The binder covers a surface of the PTS EIIA type-1 domain-containing protein from Rothia where strands carrying tryptophan, leucine and valine meet loops dotted with arginine, serine and aspartate. The target sequence, which may be one domain of the protein, is: MFKRTRTPNHNHTATLLSPVTGDLVSLSKVPDLLHARRVLGPGVAIAPEDGLFVAPLDGVVRTSPRTPHAYWIRSEDTLAGAPLEILVLVGTDSSRAQGPAVTPLVADGQRVAAGQPLCRADLEILEAQASSTLSPVVITVCPEGTAINLGTAHATAGSTPLARLTAT

The starting design is a three-helix minibinder of 88 residues: PSEELRREIRELTRELEETLEQLIEFLDSLDELTEEEIDETFDRLSKKAKRLGKEVNRINDPKAYDVHMDVAFALVEVQNEIWEQRNN

Predicted structure:
């Protein structure tokens, strides 16, 4: 068994990897009800090119059978002494898109590494059952005063930085 | 834990439980509310949940965290039901 390569404290920067491959889309271009998701925190959406969604950072995932399209990840490593909390939503307004549209690959409370599969979505079924396939990534909890720099116009799952967080 | 910390955890957990009850009542009453009342209530409860979530993250108590996650799941359910009501 190997030790972790870094400590969980004293970090002042963190990087979120894109959970899915696709083009970045501003949260402001998602339907009106997703504007309320900006109340939960800053973020971006991705227009997915395929259905494999992965963890954007190392942490513990929380999910519910009633909302199989929502994945909350809480970091174990801290940013300026506090964990991060990130929400990954598969599609838009898709809670009734249960069954074959989204297949979870993790259990509630499971520890995950950045790039580890969270779920598989069938994008054709998701388009038929949800408002859209645009998939928000929201930073719901981070240290006060954290600077958030959003990434590129196109992202590859588990590889492309979606956001860089810098604590003061 | 100190008596002060135990009191903080109890108060945080109570506020989280209150918020969850309010979200459940909100979900159950959506068809009786105007769009303005829905938007106002959702905004208020979302902001309260966000504030409490920061306290949960700071205090790092397992029971408070579990209730926080119940609140988070409830917010997602409410938003999806609001969308369905407006698009049916």
């Amino acid at each position: 068994m190997f030790k972790r390569t870094r400590t969980p404290n004293h970090n002042h920067t963190a990087t979120l990897l894109s959970p899915v491959t696709g083009d970045l889309v501003s949260l402001s271009k998602v339907p009106d009800l997703l504007h309320a998701r900006r109340v939960l925190g800053p973020g971006v959406a991705i227009a997915p090119e395929d259905g494999l969604f992965v963890a954007p950072l190392d942490g513990v995932v929380r999910t519910s059978p009633r909302t199989p399209h929502a994945y909350w990840i809480r970091s174990e490593d801290t940013l300026a002494g506090a964990p991060l909390e990130i929400l990954v939503l598969v599609g838009t307004d898709s809670s009734r898109a249960q069954g074959p549209a989204v297949t979870p690959l993790v259990a509630d409370g499971q520890r995950v590494a950045a790039g580890q599969p969270l779920c598989r979505a069938d994008l054709e079924i998701l388009e038929a059952q949800a408002s859209s396939t645009l998939s928000p990534v929201v930073i719901t909890v981070c240290p006060e005063g954290t600077a958030i720099n959003l990434g590129t116009a196109h992202a590859t799952a588990g590889s492309t930085p979606l956001a860089r967080l810098t604590a003061t | 834990p100190s008596e002060e910390l135990r009191r903080e955890i109890r108060e945080l957990t109570r506020e989280l439980e209150e918020t969850l009850e309010q979200l459940i009542e909100f979900l159950d009453s959506l068809d009786e509310l105007t769009e303005e009342e829905i938007d106002e209530t959702f905004d208020r409860l979302s902001k309260k949940a966000k504030r409490l979530g920061k306290e949960v993250n700071r205090i790092n108590d397992p029971k408070a965290y579990d209730v926080h996650m119940d609140v988070a799941f409830a917010l997602v359910e409410v938003q999806n039901e609001i969308w369905e009501q407006r698009n049916n």

Every structure and outcome here is computed by a prediction model, with nothing measured in a lab. Each candidate adds mutations to the baseline, the best binder so far, and is compared with it.

## Candidate 1: Asp66Gln and Ala72Leu

On the binder's third helix, Asp66 forms a salt bridge with target Arg62, and Ala72 rests against target Trp72. Introduced together, Asp66Gln and Ala72Leu produce a loss in predicted binding. Glutamine hydrogen-bonds to Arg62, and leucine still meets Trp72. Either the lost charge pairing or the extra bulk could be responsible.

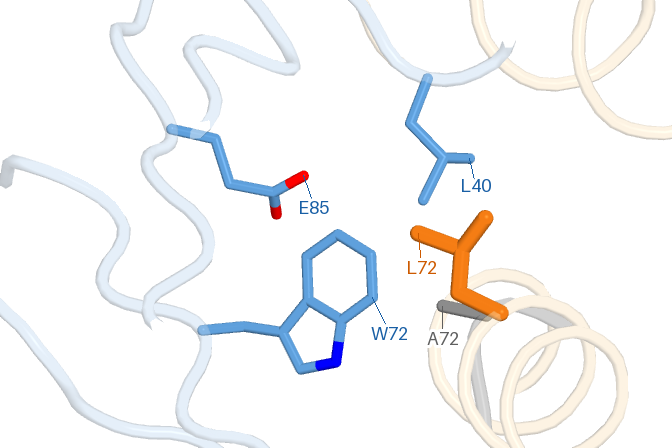
Ala72Leu, with the old side chain in gray, the new one in orange, and target Leu40, Trp72 and Glu85 in blue. These views use one predicted model apiece and draw its polar contacts as dashes; the text goes by what most predictions agree on, which may be fewer bonds.

## Candidate 2: Asn57Trp

Asn57, on the binder's second helix, lies against target Val141. With Asn57Trp, the modelled interaction is undermined. Tryptophan contacts target Pro83 instead, perhaps because its large ring cannot fit where asparagine sits.

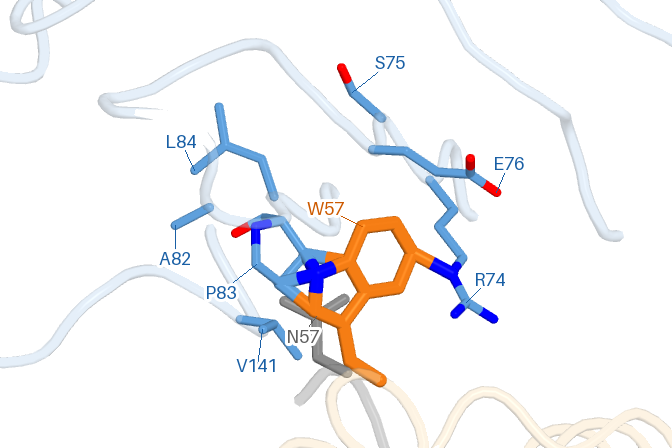
Asn57Trp beside target Arg74, Pro83 and Val141.

## Candidate 3: Glu77Asn

Binder Glu77, on the third helix, touches target loop residues Arg66 and Thr67 and forms a salt bridge with the arginine. The binder bearing Glu77Asn is predicted to engage the target less tightly than the baseline does. Asparagine finds no steady partner, probably because it is shorter and uncharged.

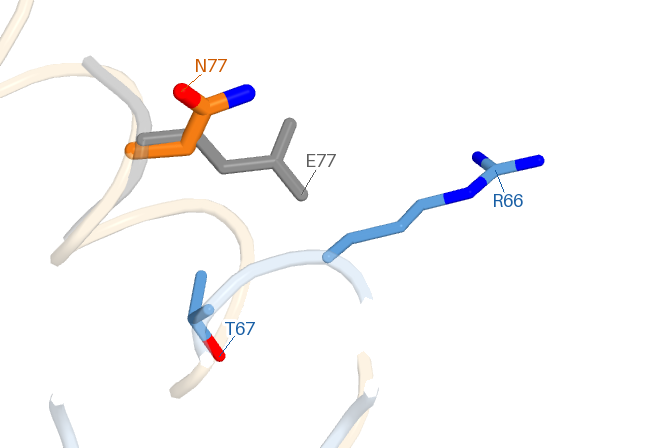
Glu77Asn with target Arg66 and Thr67.

## Candidate 4: Phe73Asn

Midway along the binder's third helix, Phe73 nestles among target Arg62, Thr63, Ser64 and Trp72. Phe73Asn produces a large loss in predicted binding. The binder can no longer be placed with confidence, which suggests that the aromatic ring is an anchor that a small polar amide cannot replace.

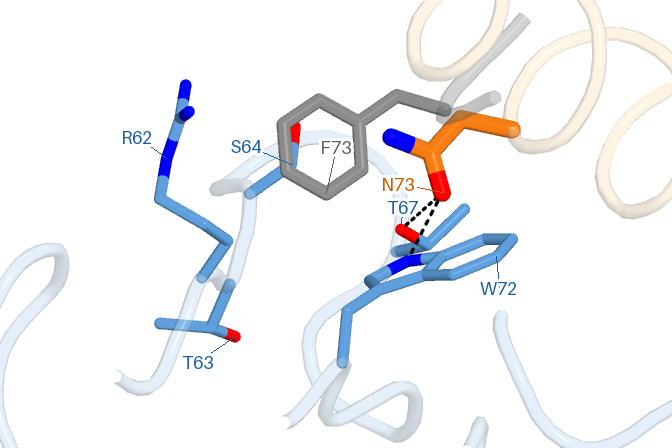
Phe73Asn among target Arg62, Thr63, Ser64 and Trp72.

## Candidate 5: Glu77Ser

The baseline, still the starting design, holds Glu77 against target Arg66 and Thr67. Glu77Ser undermines the computed interaction. Serine only grazes Thr67, and binder Glu81 loses its salt bridge to target Arg96. A small hydroxyl seems a poor substitute for glutamate's reach and charge.

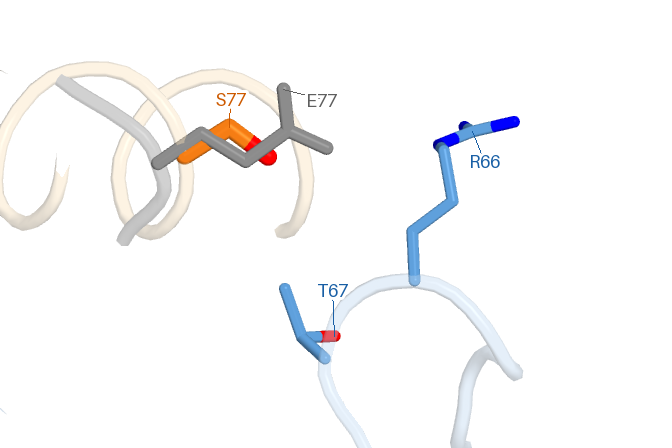
Glu77Ser beside target Arg66 and Thr67.

## Candidate 6: Val76Tyr

Binder Val76, on the third helix, touches target Thr67. With Val76Tyr, the binder is expected to hold about as tightly as the baseline, so valine stays. Tyrosine additionally reaches target Ala70, Trp72 and Leu89, but binder Asn80 loses its hydrogen bond to target His69, possibly offsetting the extra packing.

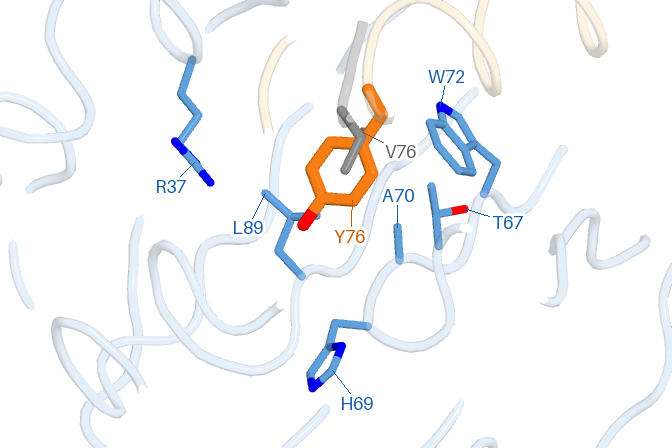
Val76Tyr among target Thr67, Ala70, Trp72 and Leu89.

## Candidate 7: Glu77Leu

Glu77Leu puts a hydrophobic side chain in place of the binder's salt bridge to target Arg66. Introduced into the baseline, it lowers predicted binding. Leucine keeps contact with target Arg66 and Thr67 but cannot pair charges, and binder Glu81 again loses its bridge to target Arg96. Alongside asparagine and serine, this points to negative charge as glutamate's likely contribution.

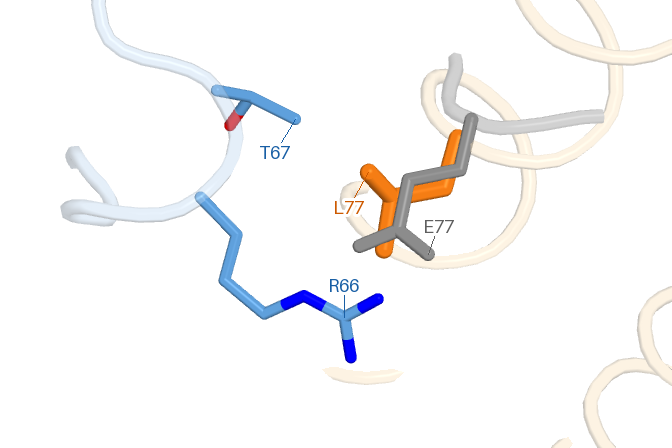
Glu77Leu with target Arg66 and Thr67.

## Candidate 8: Phe26Leu and Glu84Tyr

Binder Phe26, on the first helix, has no steady target contact, while Glu84, late in the third, leans on target Arg96. With Phe26Leu and Glu84Tyr, the predicted interaction is reinforced, and both join the baseline.

Leu26 also lacks a target partner, whereas Tyr84 both lies against Arg96 and hydrogen-bonds to it. Binder Gln79 now meets target Asp32, and binder Asn80 bonds to the backbone of target Ser95. Tyrosine often pairs well with arginine, but leucine might adjust the binder's own packing, so the credit belongs to the pair.

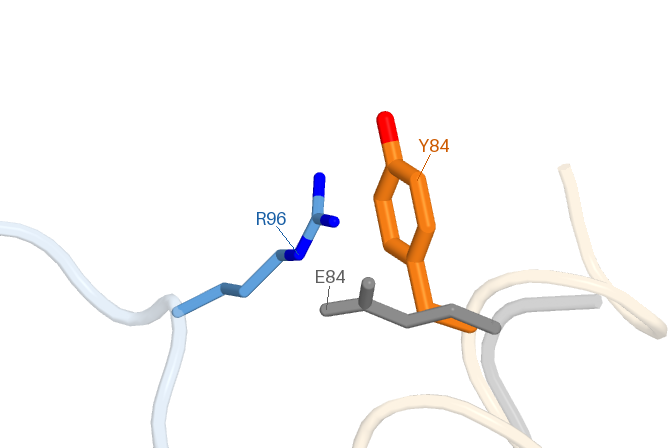
Glu84Tyr beside target Arg96.

## Candidate 9: Ser46Gly and Tyr84Glu

Binder Ser46, on the second helix, touches target Val39, and Tyr84 engages target Arg96. The binder bearing Ser46Gly and Tyr84Glu is predicted to bind less tightly than the baseline. Glycine only brushes target Arg38 and Val39, while glutamate hydrogen-bonds to target Ser95. This fits a useful role for tyrosine, although glycine could also cost packing and helix stability.

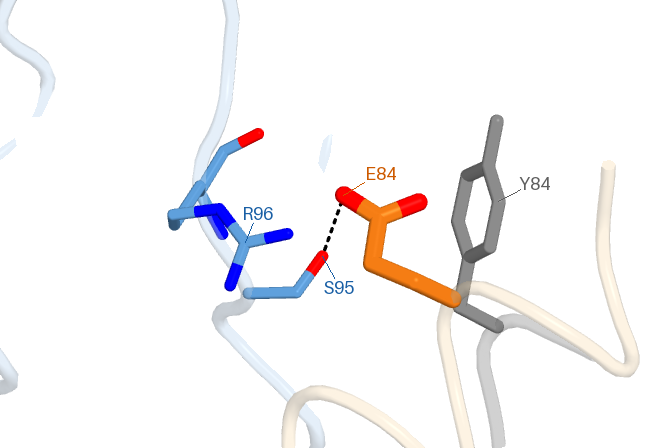
Tyr84Glu with target Ser95 and Arg96.

## Candidate 10: Gln79Gly

Gln79, on the binder's third helix, rests against target Asp32. Gln79Gly produces essentially no net change in predicted binding and is not kept. Glycine scarcely reaches target Asp93, and several hydrogen bonds elsewhere disappear. The contacts do not explain why this costs so little.

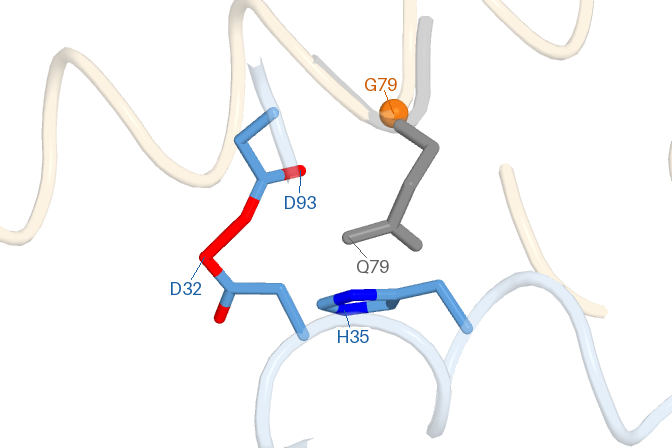
Gln79Gly near target Asp32, His35 and Asp93.

## Candidate 11: Asn80Arg

Binder Asn80, on the third helix, sits against target Asp93 and hydrogen-bonds to His69, Ser95 and the backbone of Ser94 and Ser95. Asn80Arg undermines the modelled interaction. Arginine touches His69 and Ser94 but makes none of those bonds, probably because this niche suits a short hydrogen-bond acceptor.

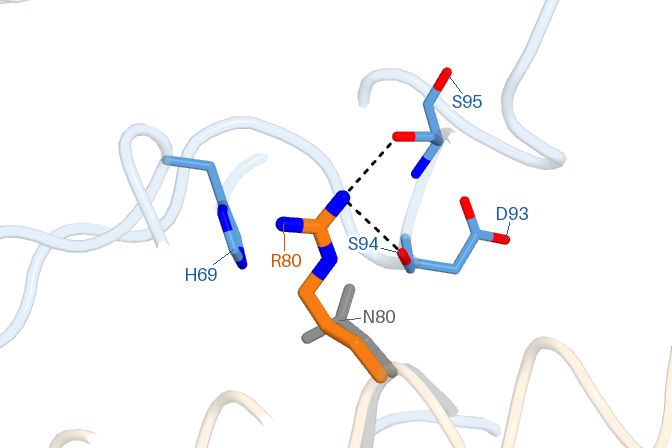
Asn80Arg among target His69, Asp93, Ser94 and Ser95.

## Candidate 12: Asn80Asp

Asn80Asp adds a negative charge, with little change in shape, where the binder meets target His69 and the Asp93 to Ser95 loop. This binder is predicted to engage more tightly and becomes the baseline.

Aspartate preserves the hydrogen bonds. Its charged carboxylate may accept them more strongly, outweighing repulsion from nearby target Asp93. Distant contacts also change: binder Lys50 and Asn57 gain bonds to the backbone of target Arg37 and Cys142, respectively, while binder Asp66 loses its bridge to target Arg62.

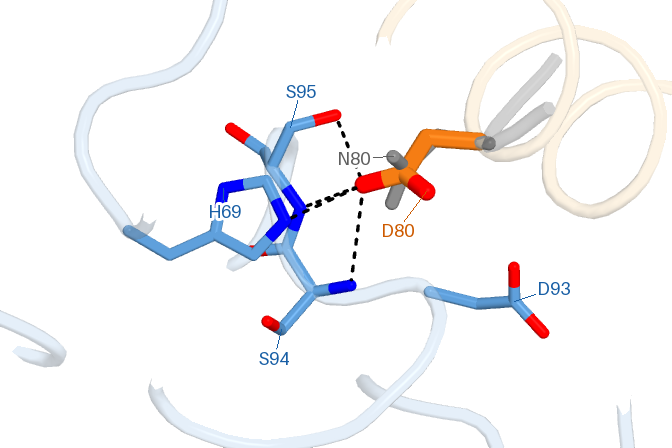
Asn80Asp among target His69, Asp93, Ser94 and Ser95.

## Candidate 13: Tyr65Arg

Early in the binder's third helix, Tyr65 lies against target Pro83 and Val141. Introduced into the baseline, Tyr65Arg produces a gain in predicted binding and is carried forward.

Arginine keeps the Pro83 contact and adds a salt bridge to target Glu85, which plausibly compensates for approaching the positive target Arg74. Binder His68 also gains a hydrogen bond to the backbone of target Thr140.

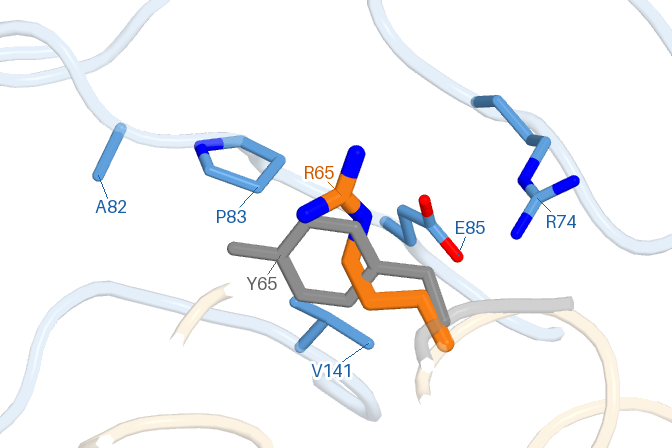
Tyr65Arg with target Arg74, Pro83, Glu85 and Val141.

## Candidate 14: His68Val

His68, on the binder's third helix, now holds that bond to target Thr140. With His68Val, the computed interaction is severely undermined. Valine makes no lasting target contact, and binder Ala72 parts from target Leu40. Losing the hydrogen bond is a likely cause, perhaps compounded by valine's modest tendency to form helices.

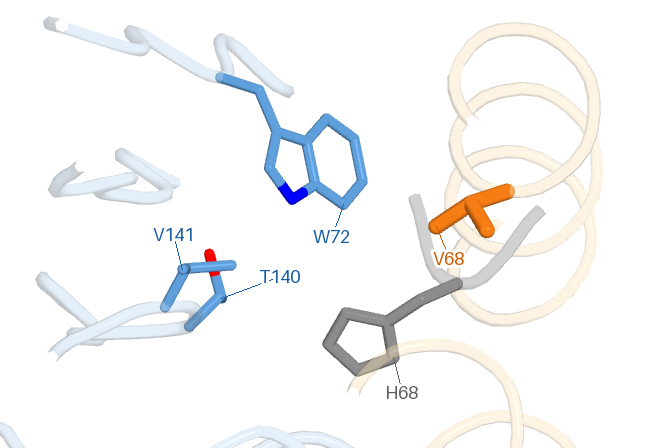
His68Val near target Trp72, Thr140 and Val141.

## Candidate 15: Phe42Trp

Binder Phe42, on the second helix, just skims target Leu34. The binder bearing Phe42Trp is expected to engage about as tightly as the baseline, which stays unchanged. The larger ring settles against Leu34, but that contact apparently adds little.

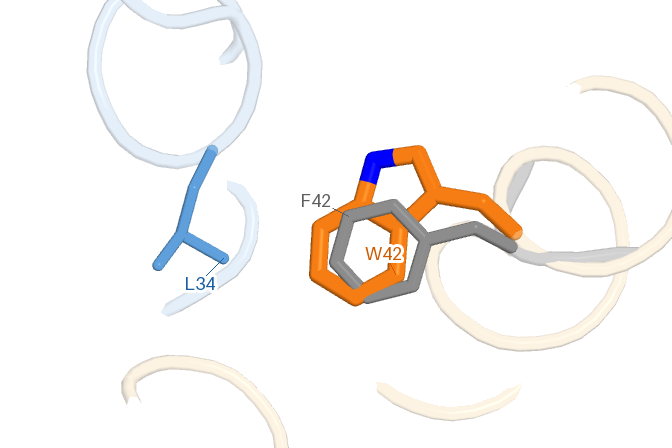
Phe42Trp beside target Leu34.

## Candidate 16: Gln79Leu

In this baseline, binder Gln79 touches target Asp32 and Leu34 and hydrogen-bonds to Asp93. Gln79Leu produces a large loss in predicted binding. Leucine meets target His35, Ala36 and Leu40, the binder shifts, and its Asp43 and Lys50 lose their bonds to target Arg37. Since glycine is tolerated in an earlier baseline, the trouble may be leucine drawing the binder into a poorer position, more than the absence of glutamine.

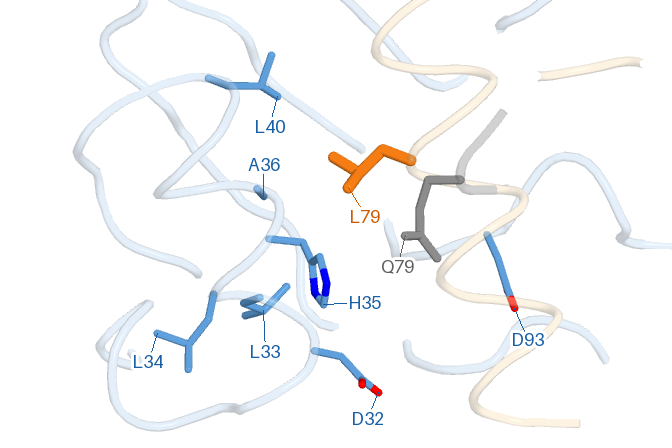
Gln79Leu among target Asp32, Leu34, His35, Ala36, Leu40 and Asp93.

## Candidate 17: Val76Ile

Binder Val76 now sits against target Leu89. Val76Ile leaves the predicted interaction essentially undisturbed and is not kept. Isoleucine adds contacts with target Leu40 and Thr67, yet as with tyrosine, more packing here seems to bring no advantage.

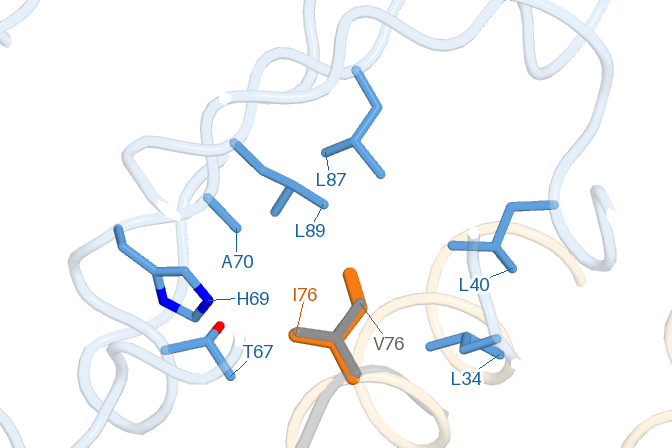
Val76Ile with target Leu40, Thr67 and Leu89.

## What the target wants

The best design carries Phe26Leu, Tyr65Arg, Asn80Asp and Glu84Tyr. It ranks far above the start in predicted binding, with a confidently modelled interface. Its sequence is: PSEELRREIRELTRELEETLEQLIELLDSLDELTEEEIDETFDRLSKKAKRLGKEVNRINDPKARDVHMDVAFALVEVQDEIWYQRNN

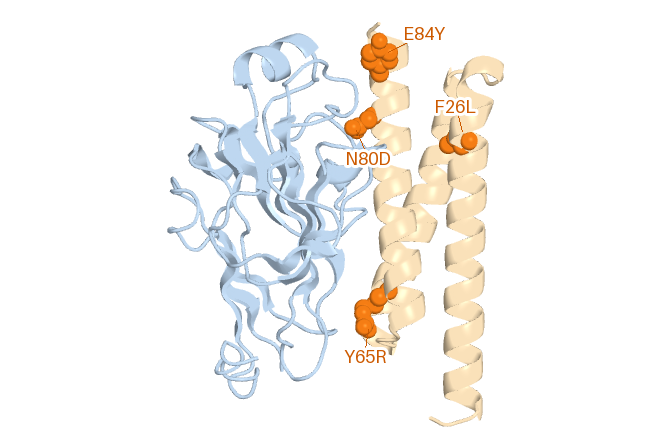
The whole final complex, with the target in pale blue, the binder in pale orange and the side chains that differ from the start as orange spheres.

The predictions favor an interface carried by the binder's third helix, with support from the second. At its center they favor an aromatic ring, Phe73, against target Trp72. Around it they favor well-matched polar groups: a positive Arg65 for target Glu85, a hydrogen-bonding His68 for the backbone of target Thr140, a negative Glu77 for target Arg66, and a short acceptor, Asp80, for target His69, Ser94 and Ser95. Tyr84 against target Arg96 is favored in company with Leu26, though its own share is unresolved.

Extra bulk at binder positions 42 and 76 is tolerated without predicted benefit. The predictions argue against a small polar residue at 73, a neutral one at 77, tryptophan at 57 and arginine at 80. They also warn strongly against valine at 68 and leucine at 79, each of which puts a hydrophobic side chain where the best design makes a hydrogen bond.